# Fitting an antibody to a bacterial PIN domain

The target, a bacterial PIN domain-containing protein: MSRYKVLVDSSVWIQYFKKGKLPILDRLIEENLICVNELILTELIPILKKQQHYVAIDSLNSLELIPLKIDWELIREYQFMNLKNGINKVGIPDLMILQQAIEEKMTLYTLDKHFELMNEIYNFELVGKS

The starting antibody Fv: VH: QVQLVQSGAEVKKPGSSVKVSCKASGYTFTDYDIHWVRQAPGQGLEWMGEINPLIGDTDYNQRFKGRVTITADESTSTAYMELSSLRSEDTAVYYCARAGSDYSDDFDIWGQGTLVTVSS VL: DIVMTQTPLSLSVTPGQPASISCRSSQSPPNPGVFSFLHWYLQKPGQSPQLLIYEESELASGVPDRFSGSGSGTDFTLKISRVEAEDVGVYYCMQQLGTTSTFGQGTKLEIK

Folding the sequences together gives this model.
């Protein structure tokens, strides 16, 4: 039986580091249901190092790391489909996360509304939608 | 031409409410948090609260104890601050400000300020 | 309950001379997982505040390099290497602890 895993993007982590807690994220941490990728680590670790949050860095580095394998032609196709459907200004990092969520069949936890819009045209799960 | 433009000055009676608007232009409104800061005449700056316009999440200075409500209207790119149960000490200039990054309150863009006068 | 204390509250400086403003927080950040930042603002007479220094030491866009910020923990300093006439106004530090921000009481800088 596959273990259920949630990809938690930088928007959620940043909010967590601002508020000190998020009930859904706290539960996912307690249940060991969280994974990360290199993009998310690269977005977070520099500011955490500047803030000297070494325990947080160690904790993030202990999470299951899902390899990021980018199909650039598919990324271009996602952006074309987004533009065709009126979804604008989606950054390339978000398209990389989209590809991974679809291909690895992972649930995504994000605060970015672009993923809510993209969820209407691509098949992937969002936290708070089950 | 990133800017925040606030509504005009107001004169209010004690016990009433005021709602100040802050219209953003020149950038994607939902990408940046909006903060409210006030300054009583001859006094320093006082942080009132913030909103994340993307999700509607707010945080308030507890000194206002539920008298302040911050909202955002994505369709008009406008944030609002409403202060209720006004007292004479609420006479101040009220500023909105944009936080320039995802994680820090580096207020890189400020509104022009809105004078609210509370008097009998 | 964070109190930010600035010293001095008023500063009179001969043009071309250095100036230094100190800012002290009443407590260290209690939660090591929560972001903590210190920013500096200048409010020139009759104007809205403007960002000078963010995240302790980073210059805001358009701020001349005669301004610098330093410090960590509870003690922070803003320095002006050579004060100019356009530097007059009130300087505020602001500590951001997570989602809560607290201003110091301000330091008025005047030209002697």
């Amino acid at each position: 039986m596959s273990r259920y895993k949630v990809l938690v993007d930088s928007s959620v982590w940043i909010q967590y580091f601002k508020k000190g807690k998020l009930p859904i994220l706290d539960r996912l941490i307690e249940e060991n249901l969280i994974c990360v990728n290199e993009l998310i680590l690269t977005e977070l670790i520099p500011i955490l190092k500047k803030q000297q949050h070494y325990v947080a860095i160690d904790s993030l580095n202990s999470l299951e790391l899902i390899p990021l394998k980018i199909d650039w032609e598919l990324i271009r196709e996602y952006q074309f489909m987004n533009l065709k459907n009126g979804i604008n200004k989606v950054g390339i990092p978000d398209l990389m996360i989209l590809q991974q969520a679809i291909e690895e069949k992972m649930t995504l936890y994000t605060l970015d509304k672009h993923f809510e819009l993209m969820n209407e045209i691509y098949n992937f799960e969002l936290v708070g939608k089950s | 031409q990133v800017q925040l433009v606030q509504s005009g000055a107001e004169v209010k009676k004690p016990g009433s409410s005021v709602k100040v608007s802050c219209k953003a232009s020149g950038y994607t409104f939902t990408d940046y948090d909006i903060h409210w800061v006030r300054q009583a005449p001859g006094q320093g700056l006082e942080w009132m609260g913030e909103i994340n316009p993307l999700i509607g999440d707010t945080d308030y200075n507890q000194r206002f104890k539920g008298r302040v409500t911050i909202t955002a209207d994505e369709s008009t790119s406008t944030a609002y601050m409403e202060l209720s149960s006004l007292r004479s000490e609420d006479t101040a200039v009220y500023y909105c400000a944009r936080a320039g990054s995802d994680y820090s309150d580096d207020f890189d863009i400020w509104g022009q300020g809105t004078l609210v006068t509370v008097s009998s | 309950d964070i109190v930010m204390t600035q010293t001095p509250l008023s500063l009179s400086v001969t043009p071309g001379q250095p100036a230094s403003i100190s800012c002290r927080s009443s407590q260290s950040p209690p939660n090591p997982g929560v972001f903590s930042f210190l920013h500096w603002y200048l409010q020139k007479p009759g104007q809205s505040p403007q960002l000078l220094i963010y995240e302790e030491s980073e210059l805001a866009s358009g701020v001349p390099d005669r301004f610098s910020g330093s410090g960590s923990g509870t003690d922070f300093t803003l320095k002006i290497s050579r004060v100019e006439a356009e530097d007059v106004g009130v300087y505020y530090c602001m500590q951001q602890l997570g989602t809560t921000s607290t201003f110091g009481q301000g330091t008025k800088l005047e030209i002697k």

The site is mostly helical, with hydrophobic Ile14, Phe17 and Ile47 among lysines such as Lys18, Lys19 and Lys113. Antibody residues are labelled heavy or light, and all others belong to the target. Numbering runs sequentially along each chain.

All structures and effects on binding here are computed predictions, not laboratory measurements. Each design is compared with its parent, the best design so far.

## Heavy CDR-H2 and the aromatic contacts

Problem: What does heavy Leu54Asp do in CDR-H2?

Solution: The calculation is indifferent, and the parent stays. Aspartate keeps the backbone hydrogen bond to Lys113, but gives up leucine's packing there and sits near the like-charged Asp112, at no evident net cost.

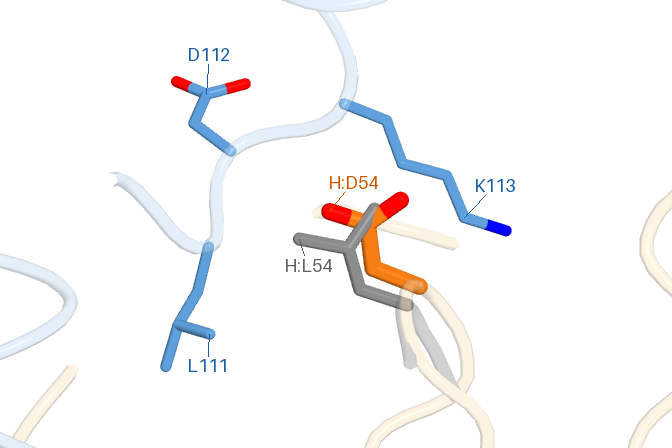
Heavy Leu54Asp beside Leu111, Asp112 and Lys113, with the old side chain gray, the new one orange and target residues blue. These views use one predicted model apiece and draw its polar contacts as dashes; some don't hold up in repeat predictions, and the text doesn't count them.

Problem: How does heavy Tyr103Phe + light Pro32Arg + light Phe35Tyr fare in CDR-H3 and CDR-L1?

Solution: It is strongly disfavored by the calculation. In the parent, heavy Tyr103 rests against Ile47, light Pro32 has a backbone hydrogen bond to His53, and light Phe35 nestles among Phe17, Lys18, Ile47, Gln51 and His53. The variant cannot be placed reliably, and no single substitution can be blamed.

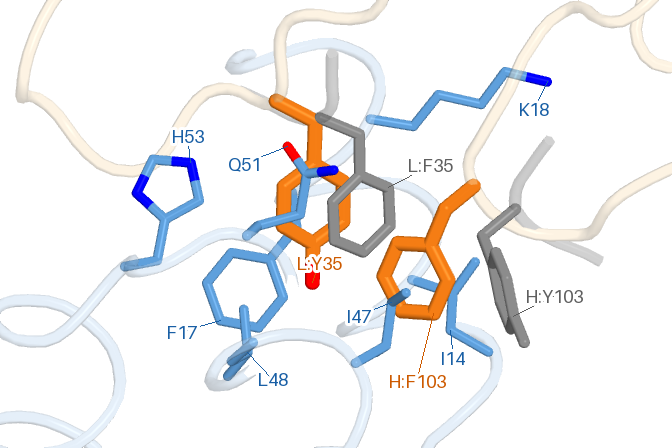
Light Phe35Tyr and heavy Tyr103Phe near target Ile14, Phe17 and Ile47.

## The third loop of each chain

Problem: What follows from light Gln96Tyr in CDR-L3?

Solution: It is predicted to weaken binding greatly. The glutamine only grazes Lys18. A bulky ring may disturb the surrounding loops, but there is no dependable model of the complex to confirm this.

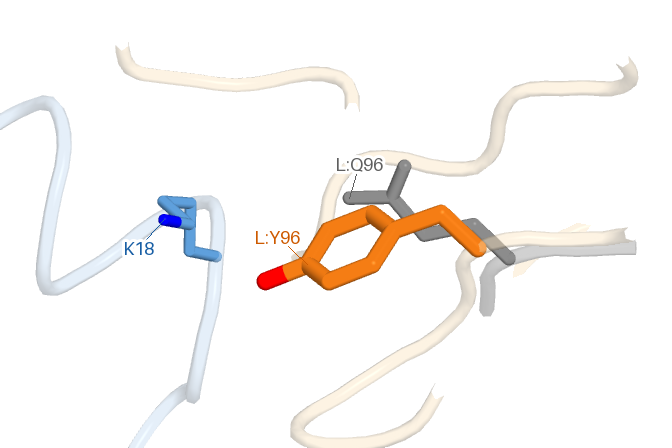
Light Gln96Tyr beside target Lys18.

Problem: And heavy Asp106Gly in CDR-H3?

Solution: This is expected to help, and becomes the parent. Neither residue holds a steady target contact, but light Phe35 gains packing against Leu48. Glycine's flexibility or the loss of a charge may let neighboring loops settle differently.

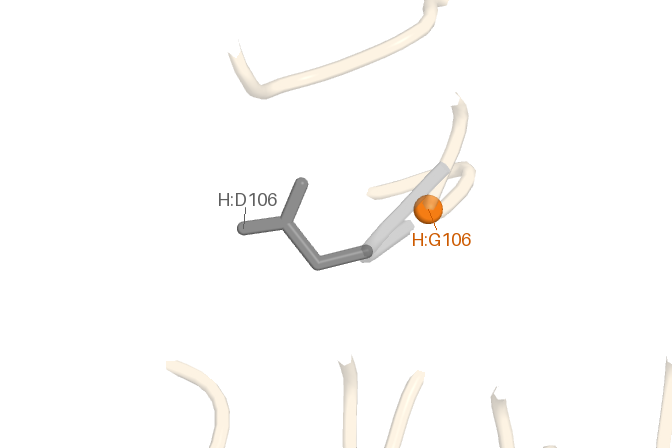
Heavy Asp106Gly, with no target residue near enough to draw.

## Around light CDR-L1

Problem: What happens with light Gly33Phe in CDR-L1?

Solution: The design is far inferior by the score. The glycine lightly brushes Tyr16, Phe17 and His53, and with phenylalanine the binding mode becomes uncertain. Perhaps the loop, in this parent, cannot accommodate the ring.

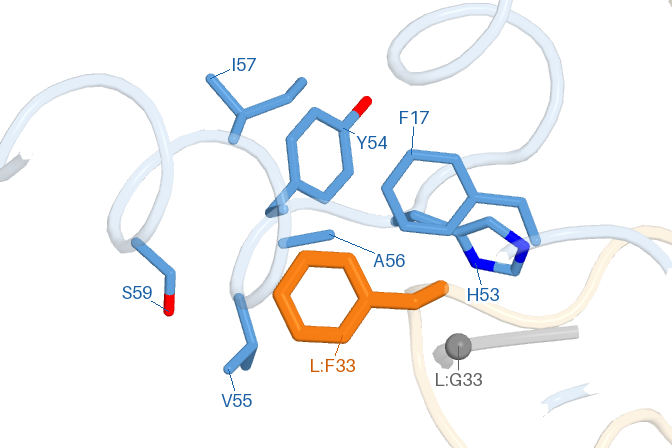
Light Gly33Phe overlaid on the parent's pose, near target Phe17, His53 and Ala56.

Problem: What about light Phe37Tyr + light Gly98Val, in CDR-L1 and CDR-L3?

Solution: The calculation heavily disfavors the pair. The parent's light Phe37 lies against Ile47 and Gln51, while light Gly98 skims Lys18. Either the added hydroxyl or the branched side chain could crowd the interface, though no trustworthy pose emerges.

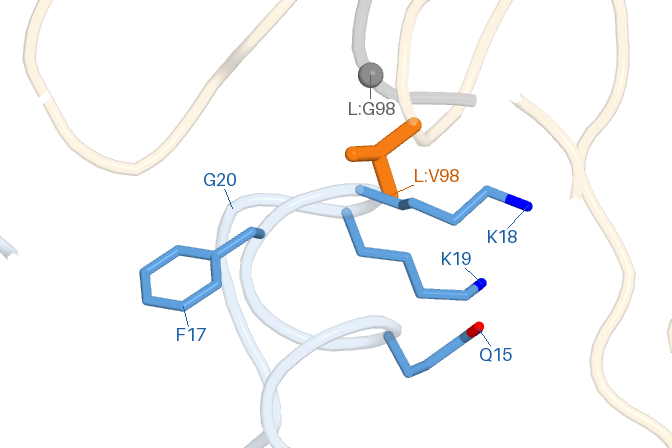
Light Gly98Val overlaid on the parent's pose, near target Lys18 and Lys19.

Problem: How does heavy Thr58Ala + light Phe35Arg + light Ser36Thr compare?

Solution: It is expected to hurt badly, and its placement is unresolved. In the parent, heavy Thr58 in CDR-H2 has no lasting contact, and light Ser36 makes a backbone hydrogen bond to Gln51. The likeliest suspect is light Phe35Arg, which puts a charge where a ring meets Phe17, Ile47 and Leu48.

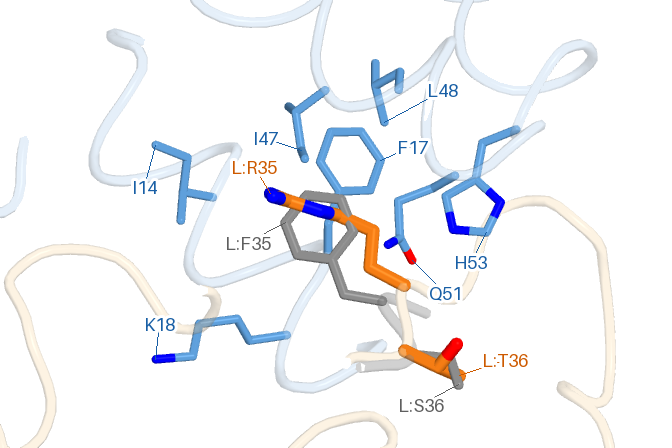
Light Phe35Arg and light Ser36Thr overlaid on the parent's pose, near target Phe17, Ile47 and Gln51.

Problem: What comes of heavy Gly56Asp + light Pro29Asn + light Leu97Gln, in CDR-H2, CDR-L1 and CDR-L3?

Solution: The trio is predicted to strengthen binding and is carried forward. None of the old residues steadily touches the target, and of the new ones only light Asn29 grazes it, at His53. Elsewhere, heavy Asp57 and heavy Asp59 gain salt bridges to Lys21, while light Thr99 loses packing against Lys19. The benefit appears indirect.

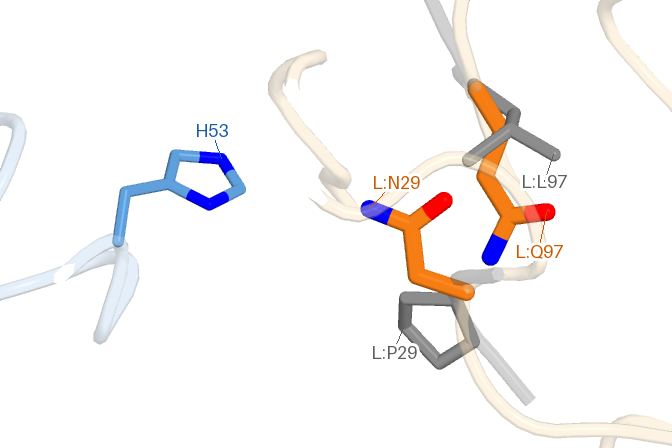
Light Pro29Asn and light Leu97Gln, with target His53.

## The loops facing Lys18 and Lys19

Problem: What does heavy Ser104Glu + light Val34Phe do in CDR-H3 and CDR-L1?

Solution: It is inferior by the score. Heavy position 104 loses its faint contact with Lys18, while light Phe34 keeps the backbone bond to His53 and leans on Lys19. That lysine swaps its salt bridge from heavy Asp105 to heavy Asp33. These trades do not clearly explain the result.

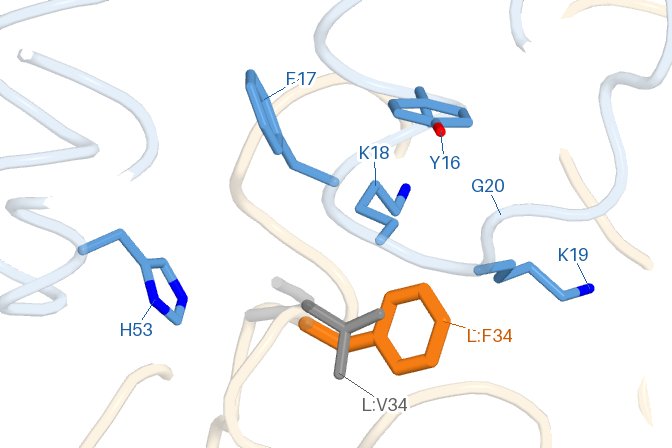
Light Val34Phe near target Phe17, Lys19 and His53.

Problem: Where does heavy Asp59Tyr + heavy Ser104Asn + light Phe35Met lead?

Solution: Predicted binding weakens sharply. In CDR-H2, heavy Tyr59 replaces salt bridges to Lys19 and Lys21 with packing against Lys19, and heavy Asn104 has no steady contact. Light Met35 keeps the backbone bond to Phe17 but loses Leu48 and His53. Both lost charge pairing and reduced packing may contribute.

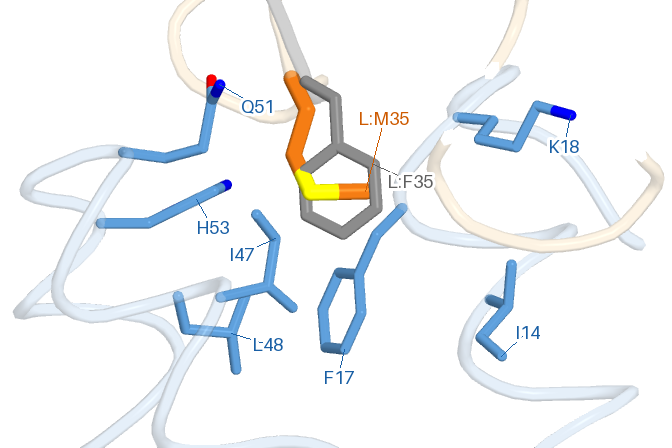
Light Phe35Met among target Phe17, Ile47, Leu48 and His53.

Problem: What is the effect of heavy Glu50Lys + light Phe37His?

Solution: It is strongly disfavored by the calculation, which settles on no reliable complex. The parent's heavy Glu50 in CDR-H2 pairs with Lys19, so reversing its charge plausibly brings repulsion. Histidine also offers Ile47 and Gln51 a smaller, more polar ring.

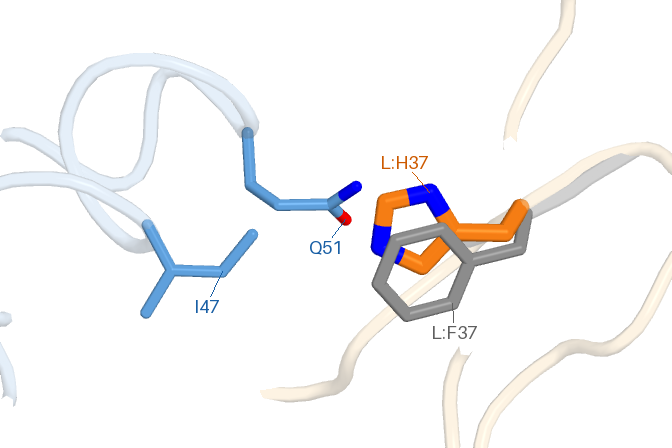
Light Phe37His overlaid on the parent's pose, beside target Ile47 and Gln51.

Problem: How does heavy Asp105Tyr fare in CDR-H3?

Solution: It is expected to hurt. Salt bridges to Lys18 and Lys19 give way to packing against Lys18, and the CDR-H2 bridges to Lys21 disappear too. Negative charge seems to suit this spot better than aromatic bulk.

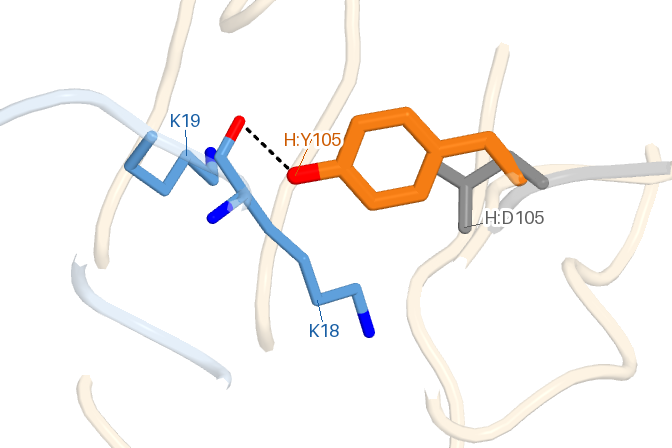
Heavy Asp105Tyr beside target Lys18 and Lys19.

## Light CDR-L1 and the heavy loops

Problem: What does light Asn31Ser + light Gly33Phe do in CDR-L1?

Solution: The pair is favored by the calculation and joins the parent. Light Ser31 just reaches His53, and light Phe33 lies against Tyr16, Phe17 and Gly20, where glycine offers little surface. Since light Gly33Phe alone scores poorly in an earlier parent, the ring probably depends on the serine, the intervening substitutions, or both.

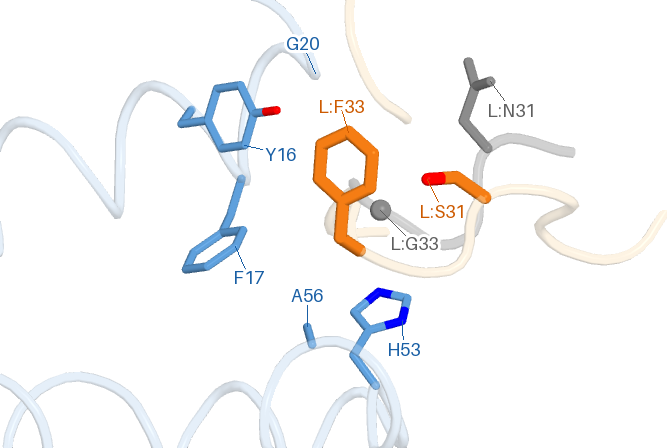
Light Gly33Phe and light Asn31Ser near target Tyr16, Phe17, Gly20 and His53.

Problem: What about heavy Asn52Arg + light Ser36Tyr + light Glu58Lys?

Solution: This design is far inferior by the score. In CDR-H2, arginine forfeits asparagine's hydrogen bond to Gln15 and brings positive charge against Lys19, a likely penalty. Light Tyr36 retains the backbone bond to Gln51, while light position 58 in CDR-L2 loses its slight contact with Lys50.

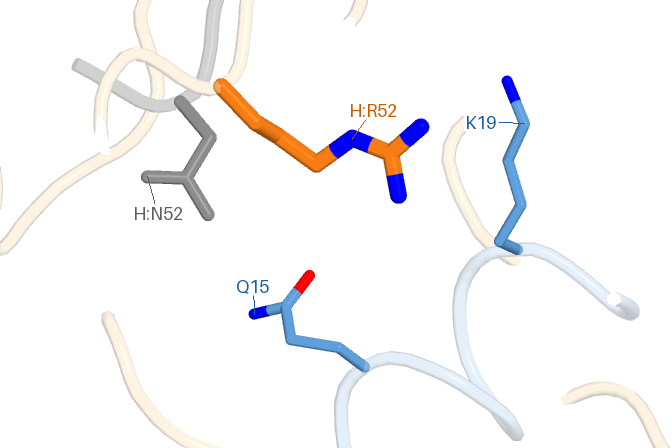
Heavy Asn52Arg beside target Gln15 and Lys19.

Problem: How does heavy Ala99Gly + heavy Phe107Leu compare in CDR-H3?

Solution: It is superior by the score and becomes the parent. Neither position steadily contacts the target, before or after. Lys19 gains a salt bridge to heavy Asp59 and loses one to heavy Asp105. Smaller side chains may reshape the loop, but the contacts leave the cause open.

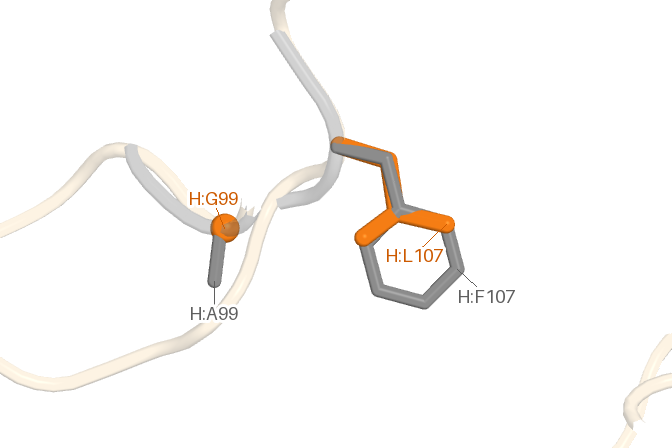
Heavy Ala99Gly and heavy Phe107Leu, with no target residue near enough to draw.

Problem: What follows from heavy Tyr103Asn + light Ser31Arg + light Phe33Met?

Solution: Binding is predicted to weaken greatly. Heavy Asn103 keeps Ile47 but loses Ile14, and light Arg31 lets go of His53. Light Met33 touches Ala56 instead of Tyr16, Phe17 and Gly20. Although light Phe35 gains packing, it apparently cannot make up for these losses.

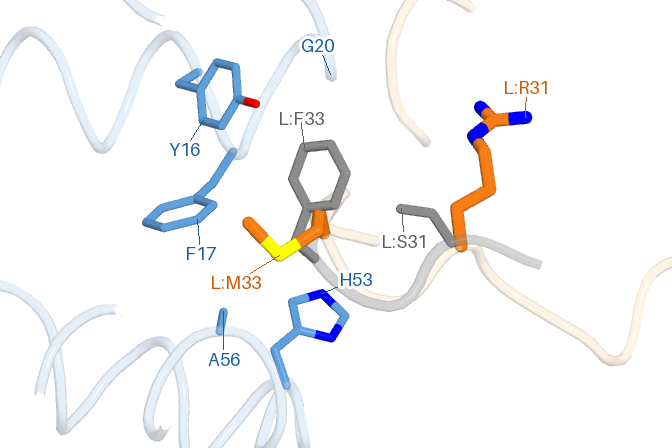
Light Phe33Met and light Ser31Arg near target Tyr16, Phe17, His53 and Ala56.

## Heavy CDR-H1 and light CDR-L3

Problem: What happens with heavy Thr30Asp + light Gly98Tyr?

Solution: The pair is expected to hurt considerably. Heavy Asp30 exchanges a hydrogen bond to Lys113 for a salt bridge. Light Tyr98, however, loses glycine's backbone bond to Lys18, and light Phe33 shifts from Tyr16, Phe17 and Gly20 to Val55 and Ala56. The tyrosine's bulk is a plausible cause.

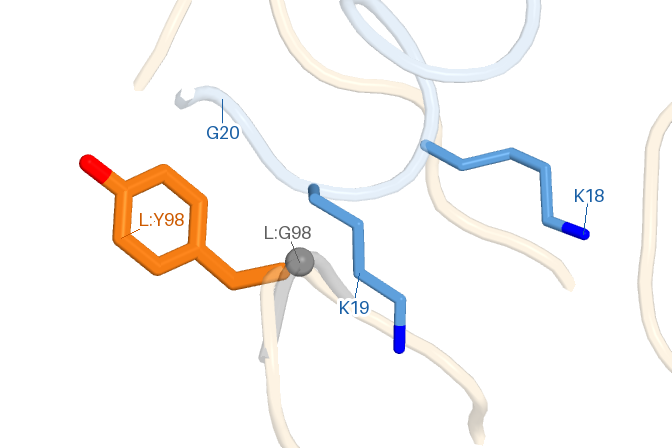
Light Gly98Tyr beside target Lys18, Lys19 and Gly20.

## What this target wants

The best design, far superior to the start by the score, carries heavy Gly56Asp + Ala99Gly + Asp106Gly + Phe107Leu and light Pro29Asn + Asn31Ser + Gly33Phe + Leu97Gln.

Its sequence: VH: QVQLVQSGAEVKKPGSSVKVSCKASGYTFTDYDIHWVRQAPGQGLEWMGEINPLIDDTDYNQRFKGRVTITADESTSTAYMELSSLRSEDTAVYYCARGGSDYSDGLDIWGQGTLVTVSS VL: DIVMTQTPLSLSVTPGQPASISCRSSQSNPSPFVFSFLHWYLQKPGQSPQLLIYEESELASGVPDRFSGSGSGTDFTLKISRVEAEDVGVYYCMQQQGTTSTFGQGTKLEIK

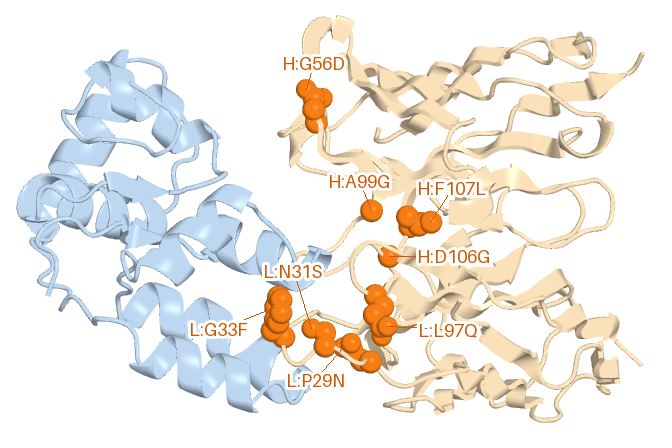
The final complex, with the target pale blue, the antibody pale orange and changed side chains as orange spheres.

The predictions favor acidic side chains facing the target's lysines: heavy Asp33 and heavy Asp105 at Lys18, heavy Glu50 at Lys19, heavy Asp59 at Lys19 and Lys21, and heavy Glu74 at Lys113.

They also favor aromatic rings over the hydrophobic patch. Light Phe35, light Phe37 and heavy Tyr103 together cover Ile14, Phe17 and Ile47, and light Phe33 extends the cover to Tyr16 in a suitable sequence context. Light-chain backbone hydrogen bonds to Phe17, Lys18, Gln51 and His53 complete the fit.

Small residues appear preferable at light 98, and at heavy 99 and 106, which lack steady target contacts. The predictions argue against positive charge near Lys19, added bulk at light 96 or 98, and replacing the interface rings, though much of that evidence comes from combined substitutions.